Mutating a minibinder against a Microcystis RelE/ParE family toxin

The starting design is a 90-residue minibinder that sits strand to strand with its target, a type II toxin-antitoxin system RelE/ParE family toxin from Microcystis. All structures and binding outcomes here are computed, and no experiment backs them up.

Target sequence: MPKNDQIRLLEALDTLISDSTKLDIKPLYGRDELRLRVGKYRVLFFEDRDNNLYVITTIKPRGDVYK

Starting design: DNNTRYVLVFLNEAPAVDDKLVRKAIKKAMSVVKKNKGKDPKVIERKLARELKKLLKDVPVDVRVEAIERVDEKGRRTIYFLIYFDDPNQ

A model of the two together, with the target as the first chain:
């Protein structure tokens, strides 16, 4: 991932934690994981609420950039 | 302190680190953060790097961990741990 995209990712994560209503978030079937769209990336994450902890498990580019 | 939030960010670019290994790494990293809440982020960063390198010692991967602290205007702190799994052949 380019460094500029990492910076944009961190800004989106700040927003997620502070005010998720401004983000495109959808649940994943049968799991606690959620999907967040950040520019050309798709971000999978879950929250461990008891520990005040977010875990970003996967960051994938959208396939349409390479097609 | 309930004003501190933790975020683990897994940035996997190592082909040898498959989904099963990522799940193991996630469980280990979460355990490290939970056991060390409230400590200096650099201490947690070093522990994360050590434990993940140990977990992946037989895997062709370069492990790096970076702690980034952000504080919002209300004084709430968020500690991001960026966990890079890099392809050693890149």

The binder's first strand runs through the middle of the interface, where Y6, L8 and F10 make backbone hydrogen bonds with target N52, Y54 and I56. Its side chains point to alternate sides: V7, V9 and L11 meet target Y54, I56 and I59, while L8 and F10 rest on target L53 and V55.

On one flank, the binder's first helix lays I26 and M30 over the patch around target F46 and V55, and K34 forms a salt bridge with target D48. On the other, the binder's sheet faces a target helix. There, binder Y80 lies against target L10, L13 and I17, binder R70 and Y80 both engage target D14, and binder Y84 hydrogen bonds to target Q6.

Every mutation is in the binder. Each trial is built on, and compared with, the best design so far, which I call the template.

1. With the starting design as the baseline, N2P+S31A raises predicted affinity for the target. Loop position 2 only grazes target N52 as either asparagine or proline, and position 31, in the first helix, has no lasting target contact before or after. Elsewhere, binder R5 loses its hydrogen bond to the backbone of target I17, and Y80 packs less against target D14. The contacts don't explain the gain. Proline may stiffen the loop and alanine may favor the helix, but neither can be credited alone. Both go into the template.

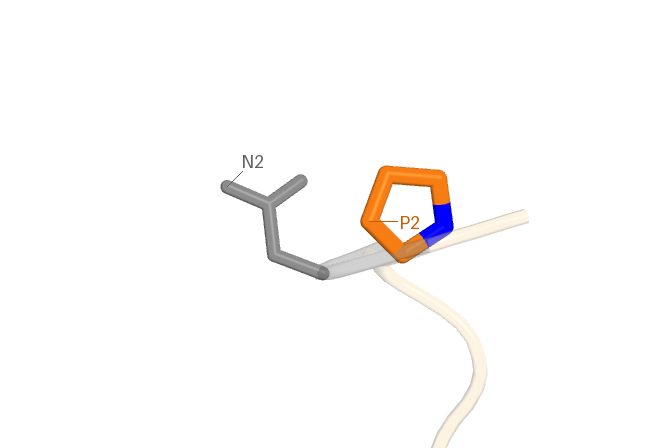
Close-up of N2P, with no target residue near enough to draw; in the close-ups, old side chains are gray, new ones orange and target residues blue. Here and below, any dashes link polar atoms that lie close in one sampled model; the description keeps to bonds found in a majority of the models.

2. The model suggests that F10V+Y80T leaves affinity lower than before. On the first strand, V10 keeps the backbone hydrogen bond with target I56 but no longer reaches target V55. On the third strand, T80 retains target L10 while giving up target L13 and I17 and the hydrogen bonds to target D14. Binder T78 picks up target I17 as V7 lets go of it, and binder I26 comes off target F46. Two aromatic rings are removed at once, so either could be responsible. The template is unchanged.

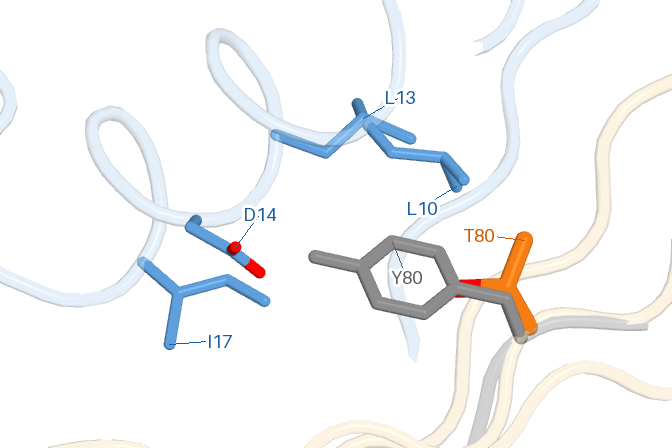
Y80T with target L10, L13, D14 and I17.

3. The binder is next modified through V9L+Y80F, and its computed affinity falls. The longer leucine on the first strand adds target L9 and L13 to the existing contact with target I56, though binder V7 loses its own contact with that isoleucine. F80 stays on target L10 and L13, but it leaves target I17 and has no hydroxyl to offer target D14. The lost hydrogen bonds are a plausible cause, but this pair cannot tell us what the leucine does alone. Neither mutation is kept.

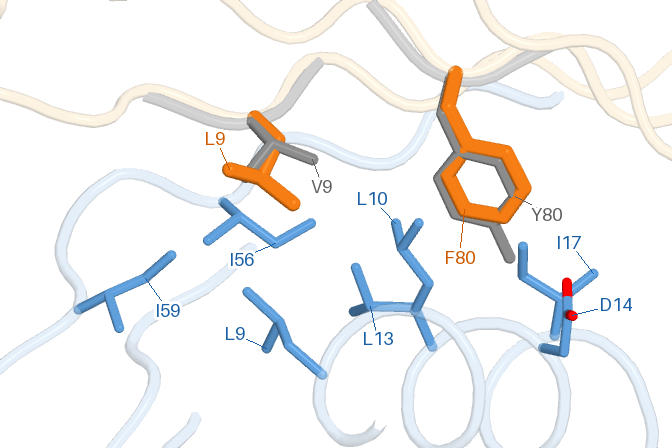
V9L+Y80F with target L9, L10, L13, D14, I17, I56 and I59.

4. After M30N, the binder is predicted to bind more loosely. Methionine stretches from the first helix across target F46, D48, L53 and V55, whereas asparagine reaches only target L53. Binder Y80 also slips off target I17. A likely explanation is that a polar amide suits this mostly greasy patch poorly, since it sheds water without finding a good hydrogen bond partner. The template keeps M30.

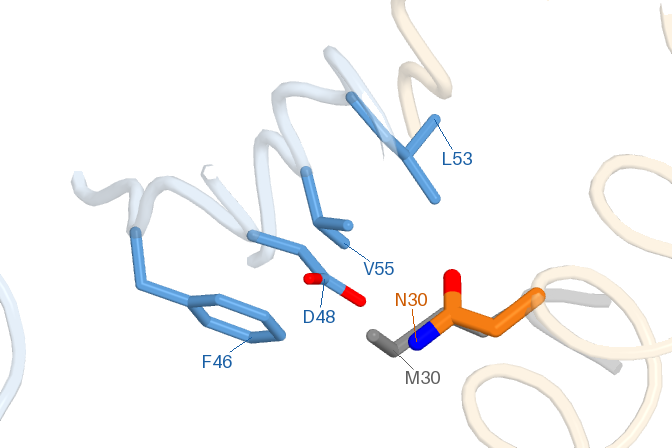
M30N with target F46, D48, L53 and V55.

5. In comparison to the template, the binder carrying Y80F shows a loss of predicted affinity. The ring still lies on target L10 and L13 and now touches target D14 in place of I17, but the hydrogen bonds to that aspartate's side chain and backbone are gone. Binder R70 packs less against target D14, while R5 regains its bond to the backbone of target I17. Since only a hydroxyl has been removed, its polar contacts appear to matter. Y80F could also account for trial 3 without any help from V9L. The tyrosine stays.

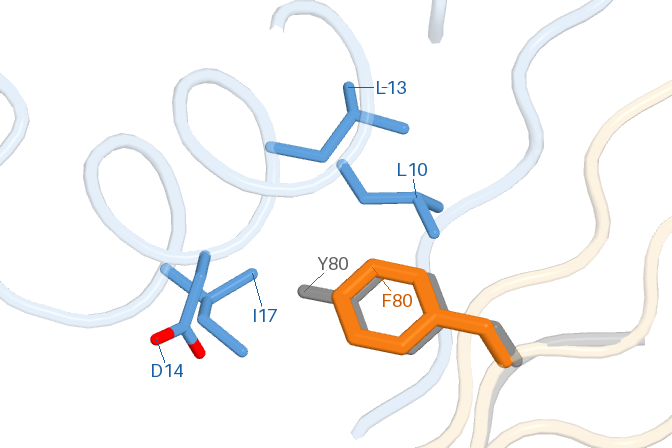
Y80F with target L10, L13, D14 and I17.

6. Variant F10I+L11F, modelled against the target, gives a loss in affinity. At the end of the first strand, F11 keeps the leucine's contact with target I59 and adds target M1 and L9. Its neighbor I10, however, only brushes target I56 and I59, having lost both the packing on target V55 and the backbone hydrogen bond with target I56. Binder L8 and I26 also leave target V55, and I26 leaves target F46. That pattern casts suspicion on F10I, although this trial doesn't separate the two. The pair is dropped.

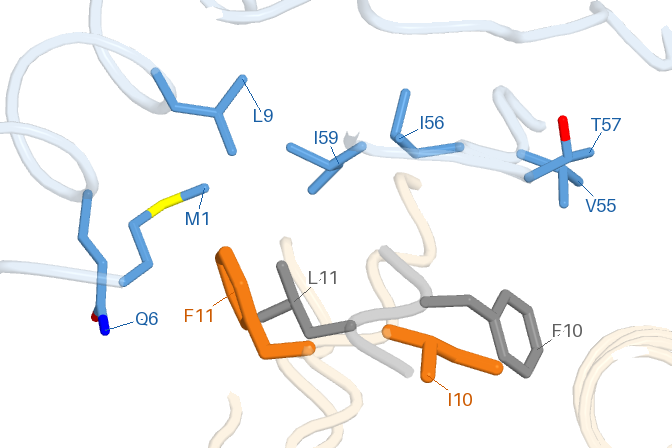
F10I+L11F with target M1, Q6, L9, V55, I56, T57 and I59.

7. Taking the template as the baseline, M30G lowers predicted affinity. Without a side chain, position 30 gives up target F46, D48 and V55 and is left with a faint contact to target L53. Binder Y80 again loses target I17. Glycine probably leaves the hydrophobic patch poorly covered, and its flexibility may also weaken the binder's helix. The mutation is not carried forward.

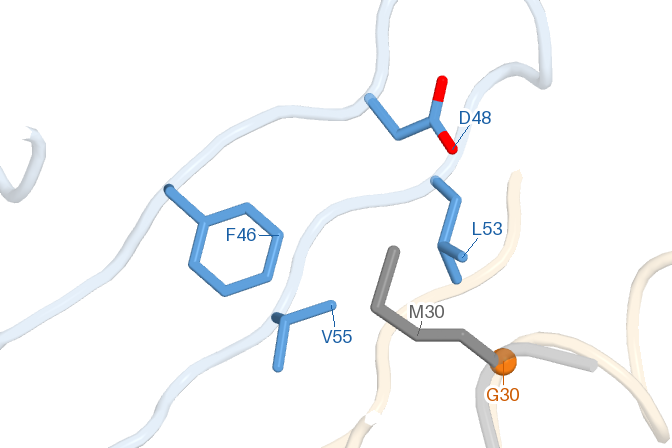
M30G with target F46, D48, L53 and V55.

8. The model suggests that V7W leaves affinity far lower than before. Valine on the first strand fits among target I17, Y54 and I56. Tryptophan keeps the last two and reaches target L13, L16 and F45, and binder K34 gains target L53. Meanwhile, binder Y80 loses target I17 and its hydrogen bond to the backbone of target D14. My reading is that the large ring wedges between the target's helix and sheet and disturbs the fit next door, so touching more residues doesn't pay. V7 stays.

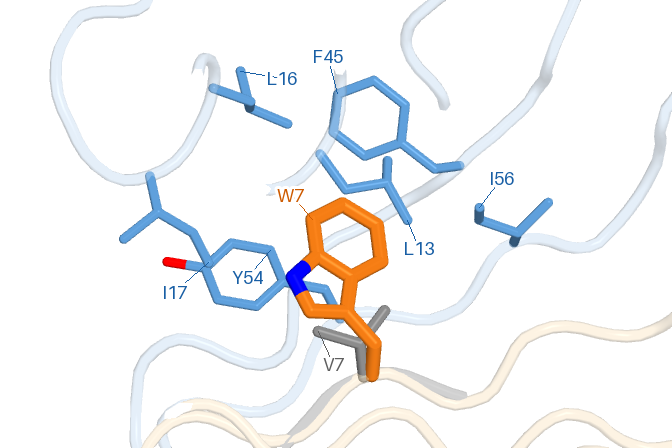
V7W with target L13, L16, I17, F45, Y54 and I56.

9. The binder is modified through L8Y, and its predicted affinity falls steeply. Leucine sits at the center of the paired strand, with its side chain on target L53 and V55 and its backbone bonded to target Y54 and I56. With tyrosine, the binder cannot be placed reliably, so there are no new contacts to interpret. A longer, rigid ring with a polar tip may simply not fit where the strands meet. The template keeps L8.

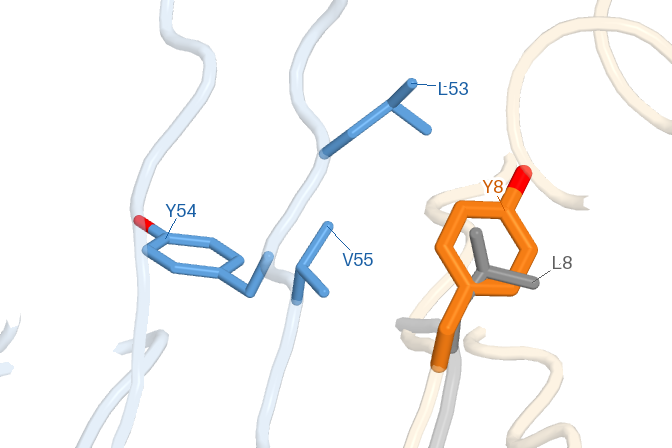
L8Y with target L53, Y54 and V55.

10. After R70V, the binder is expected to bind more loosely. Arginine reaches from the second strand to lie against target D14 and form a salt bridge with it, while valine makes no consistent target contact. Binder Y80 also loses its hydrogen bond to the side chain of target D14, and both V7 and Y80 come off target I17. Arginine therefore seems to supply a matching charge and to help hold its neighbors against the target helix. R70 is retained.

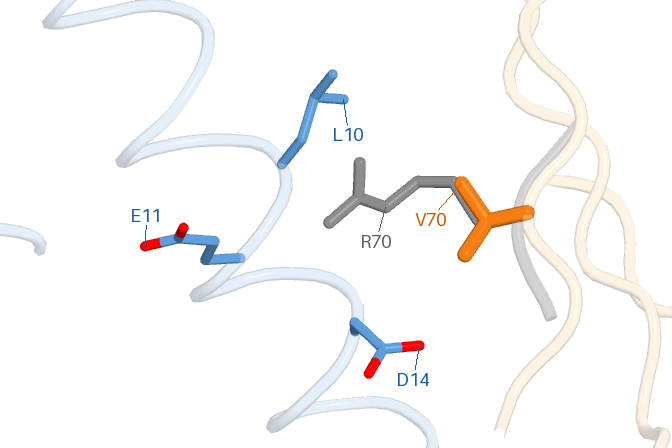
R70V with target L10, E11 and D14.

11. Compared with the template, the binder carrying L8W shows a large loss of computed affinity. Where leucine nestles against target L53 and V55, tryptophan yields no trustworthy arrangement of the complex. Two different aromatic residues have now had the same effect, which suggests that bulk and shape are the problem, more than tyrosine's hydroxyl. The template is unchanged.

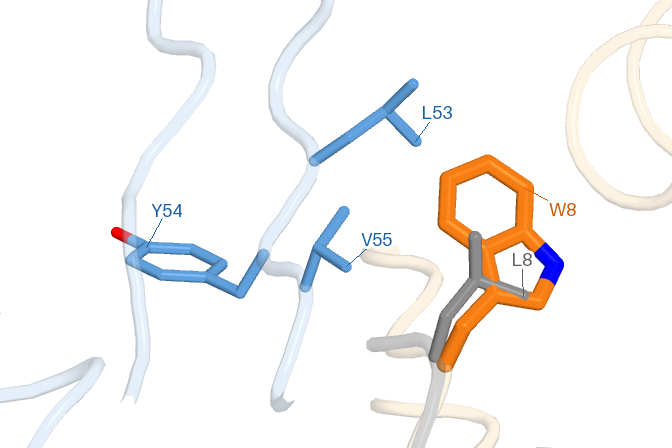
L8W with target L53, Y54 and V55.

12. Variant M30V, modelled against the target, shows essentially no change in affinity. Valine keeps target L53 and loses the methionine's contacts with target F46, D48 and V55. Asparagine has the same reduced footprint in trial 4 and fares worse, so reach alone cannot explain this position. A nonpolar side chain against target L53 may be enough, and neither asparagine nor glycine supplies one. With no gain from the swap, M30 stays.

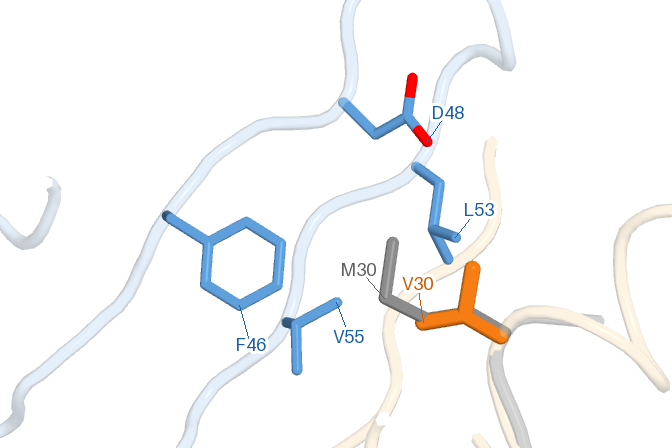
M30V with target F46, D48, L53 and V55.

13. Against the template, D62N keeps predicted affinity at about baseline. Position 62 is on the binder's second strand, and neither aspartate nor asparagine holds a contact with the target there. Removing this negative charge appears to matter little to the interface, and the mutation is not adopted.

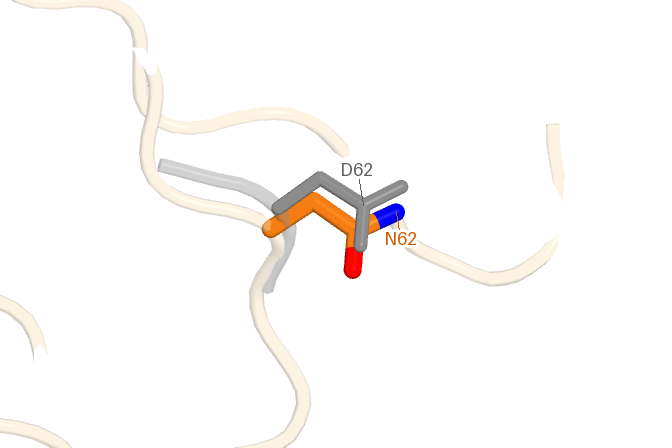
D62N, with no target residue near enough to draw.

14. The model suggests that L11F leaves affinity higher than before. Leucine at the end of the first strand touches only target I59, while phenylalanine also reaches target M1 and L9. The ring probably fills hydrophobic space that leucine leaves open, and the gain comes even though binder Y80 loses target I17. This also points to F10I as the damaging half of trial 6, and shows how a useful mutation can be masked by its partner. L11F joins the template.

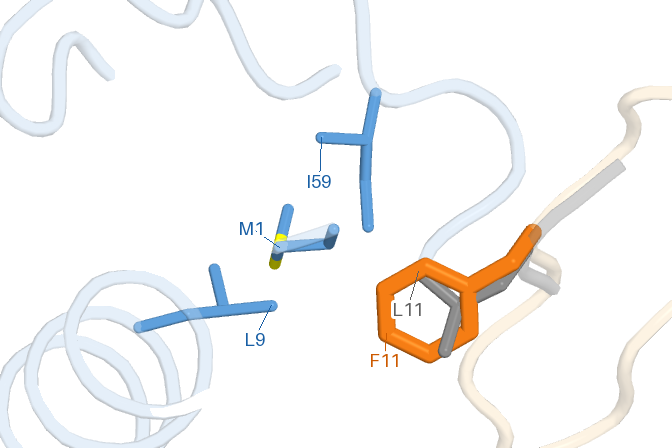
L11F with target M1, L9 and I59.

15. The binder is modified through R5P, and its predicted affinity rises. In the loop just before the first strand, arginine rests on target I17. Proline keeps that contact and adds target N52, and binder N3 gains a backbone hydrogen bond to the same asparagine. Proline restricts the backbone, so it may hold the loop in a shape that leads neatly into the strand pairing. R5P is carried forward.

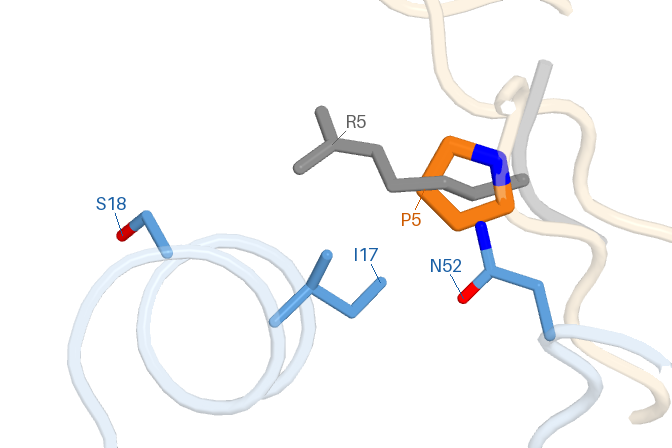
R5P with target I17, S18 and N52.

16. After K37Y, the binder is predicted to bind about as before. Lysine, in the loop after the first helix, hydrogen bonds to the backbone of target N51. Tyrosine finds no stable partner on the target, while binder V33 gains a contact with target L53. Either the lysine's bond is worth little or the new packing offsets its loss. The template keeps K37.

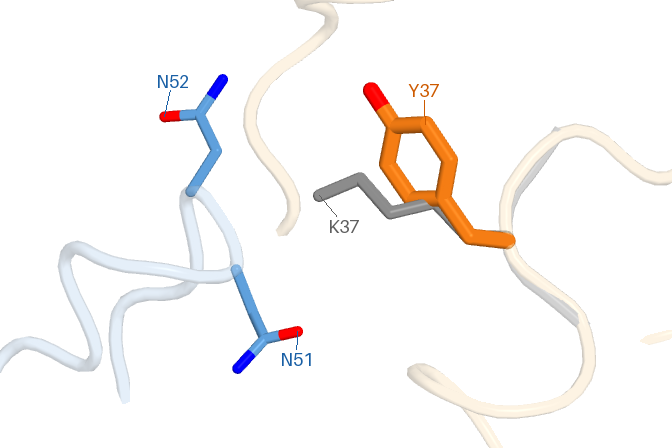
K37Y with target N51 and N52.

17. In comparison to the template, the binder carrying V9Y shows a large loss of predicted affinity. Like leucine in trial 3, tyrosine keeps target I56 and adds target L9 and L13. Its neighbors on the first strand pay for this: V7 loses target I17, and F11 loses target L9 and I59. The ring probably crowds the space that F11 uses, and it brings a hydroxyl into nonpolar surroundings. V9 stays.

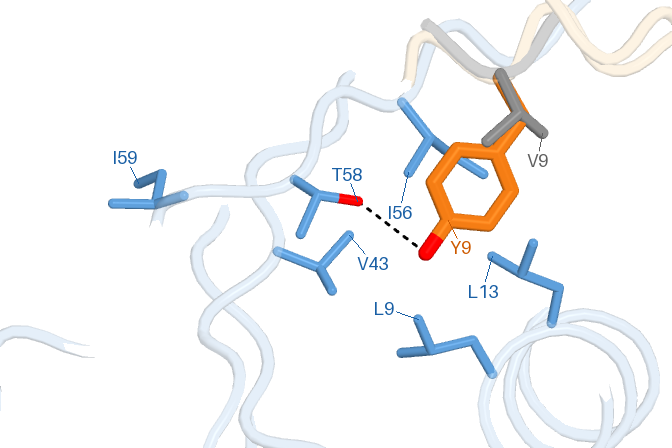
V9Y with target L9, L13, V43, I56, T58 and I59.

The best design overall is the template from trial 15, which carries N2P+R5P+L11F+S31A. It is predicted to bind far better than the starting design, and its interface is modelled with confidence.

Final design: DPNTPYVLVFFNEAPAVDDKLVRKAIKKAMAVVKKNKGKDPKVIERKLARELKKLLKDVPVDVRVEAIERVDEKGRRTIYFLIYFDDPNQ

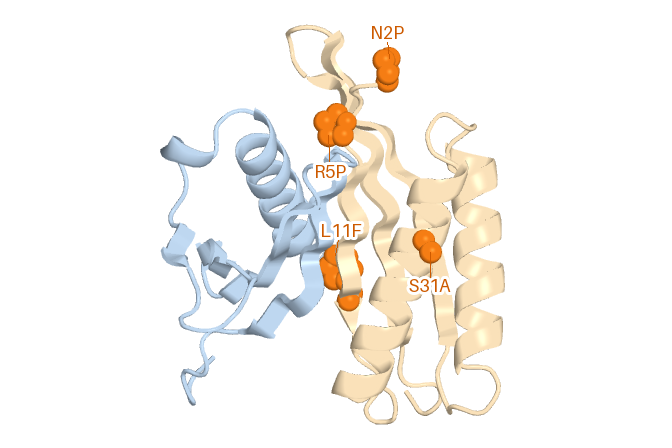
The whole final complex, with the target pale blue, the binder pale orange and the side chains that differ from the start as orange spheres.

So what does this target want? The predictions favor a binder strand that pairs with the backbone of target N52, Y54 and I56 and carries hydrophobic side chains sized to each site. That means compact residues in the middle, here V7, L8 and V9, where every aromatic replacement tried brings a large predicted loss. There is room for a ring at the end, where F11 spans target M1, L9 and I59. Phenylalanine also looks preferable to a beta-branched residue at binder position 10, though that evidence comes from paired mutations.

Against the target helix, the predictions favor R70 and Y80, which offer target D14 a positive charge and a hydroxyl, so avoid removing either. On the opposite flank, binder position 30 does best with a nonpolar side chain: methionine and valine perform about equally, and asparagine and glycine fall short. Proline is favored at binder position 5, and P2 with A31 is favored as a pair for reasons the contacts don't reveal. The swaps tried at binder positions 37 and 62 make little difference. Above all, the predictions disfavor added bulk that wins new contacts by disrupting the fit around it.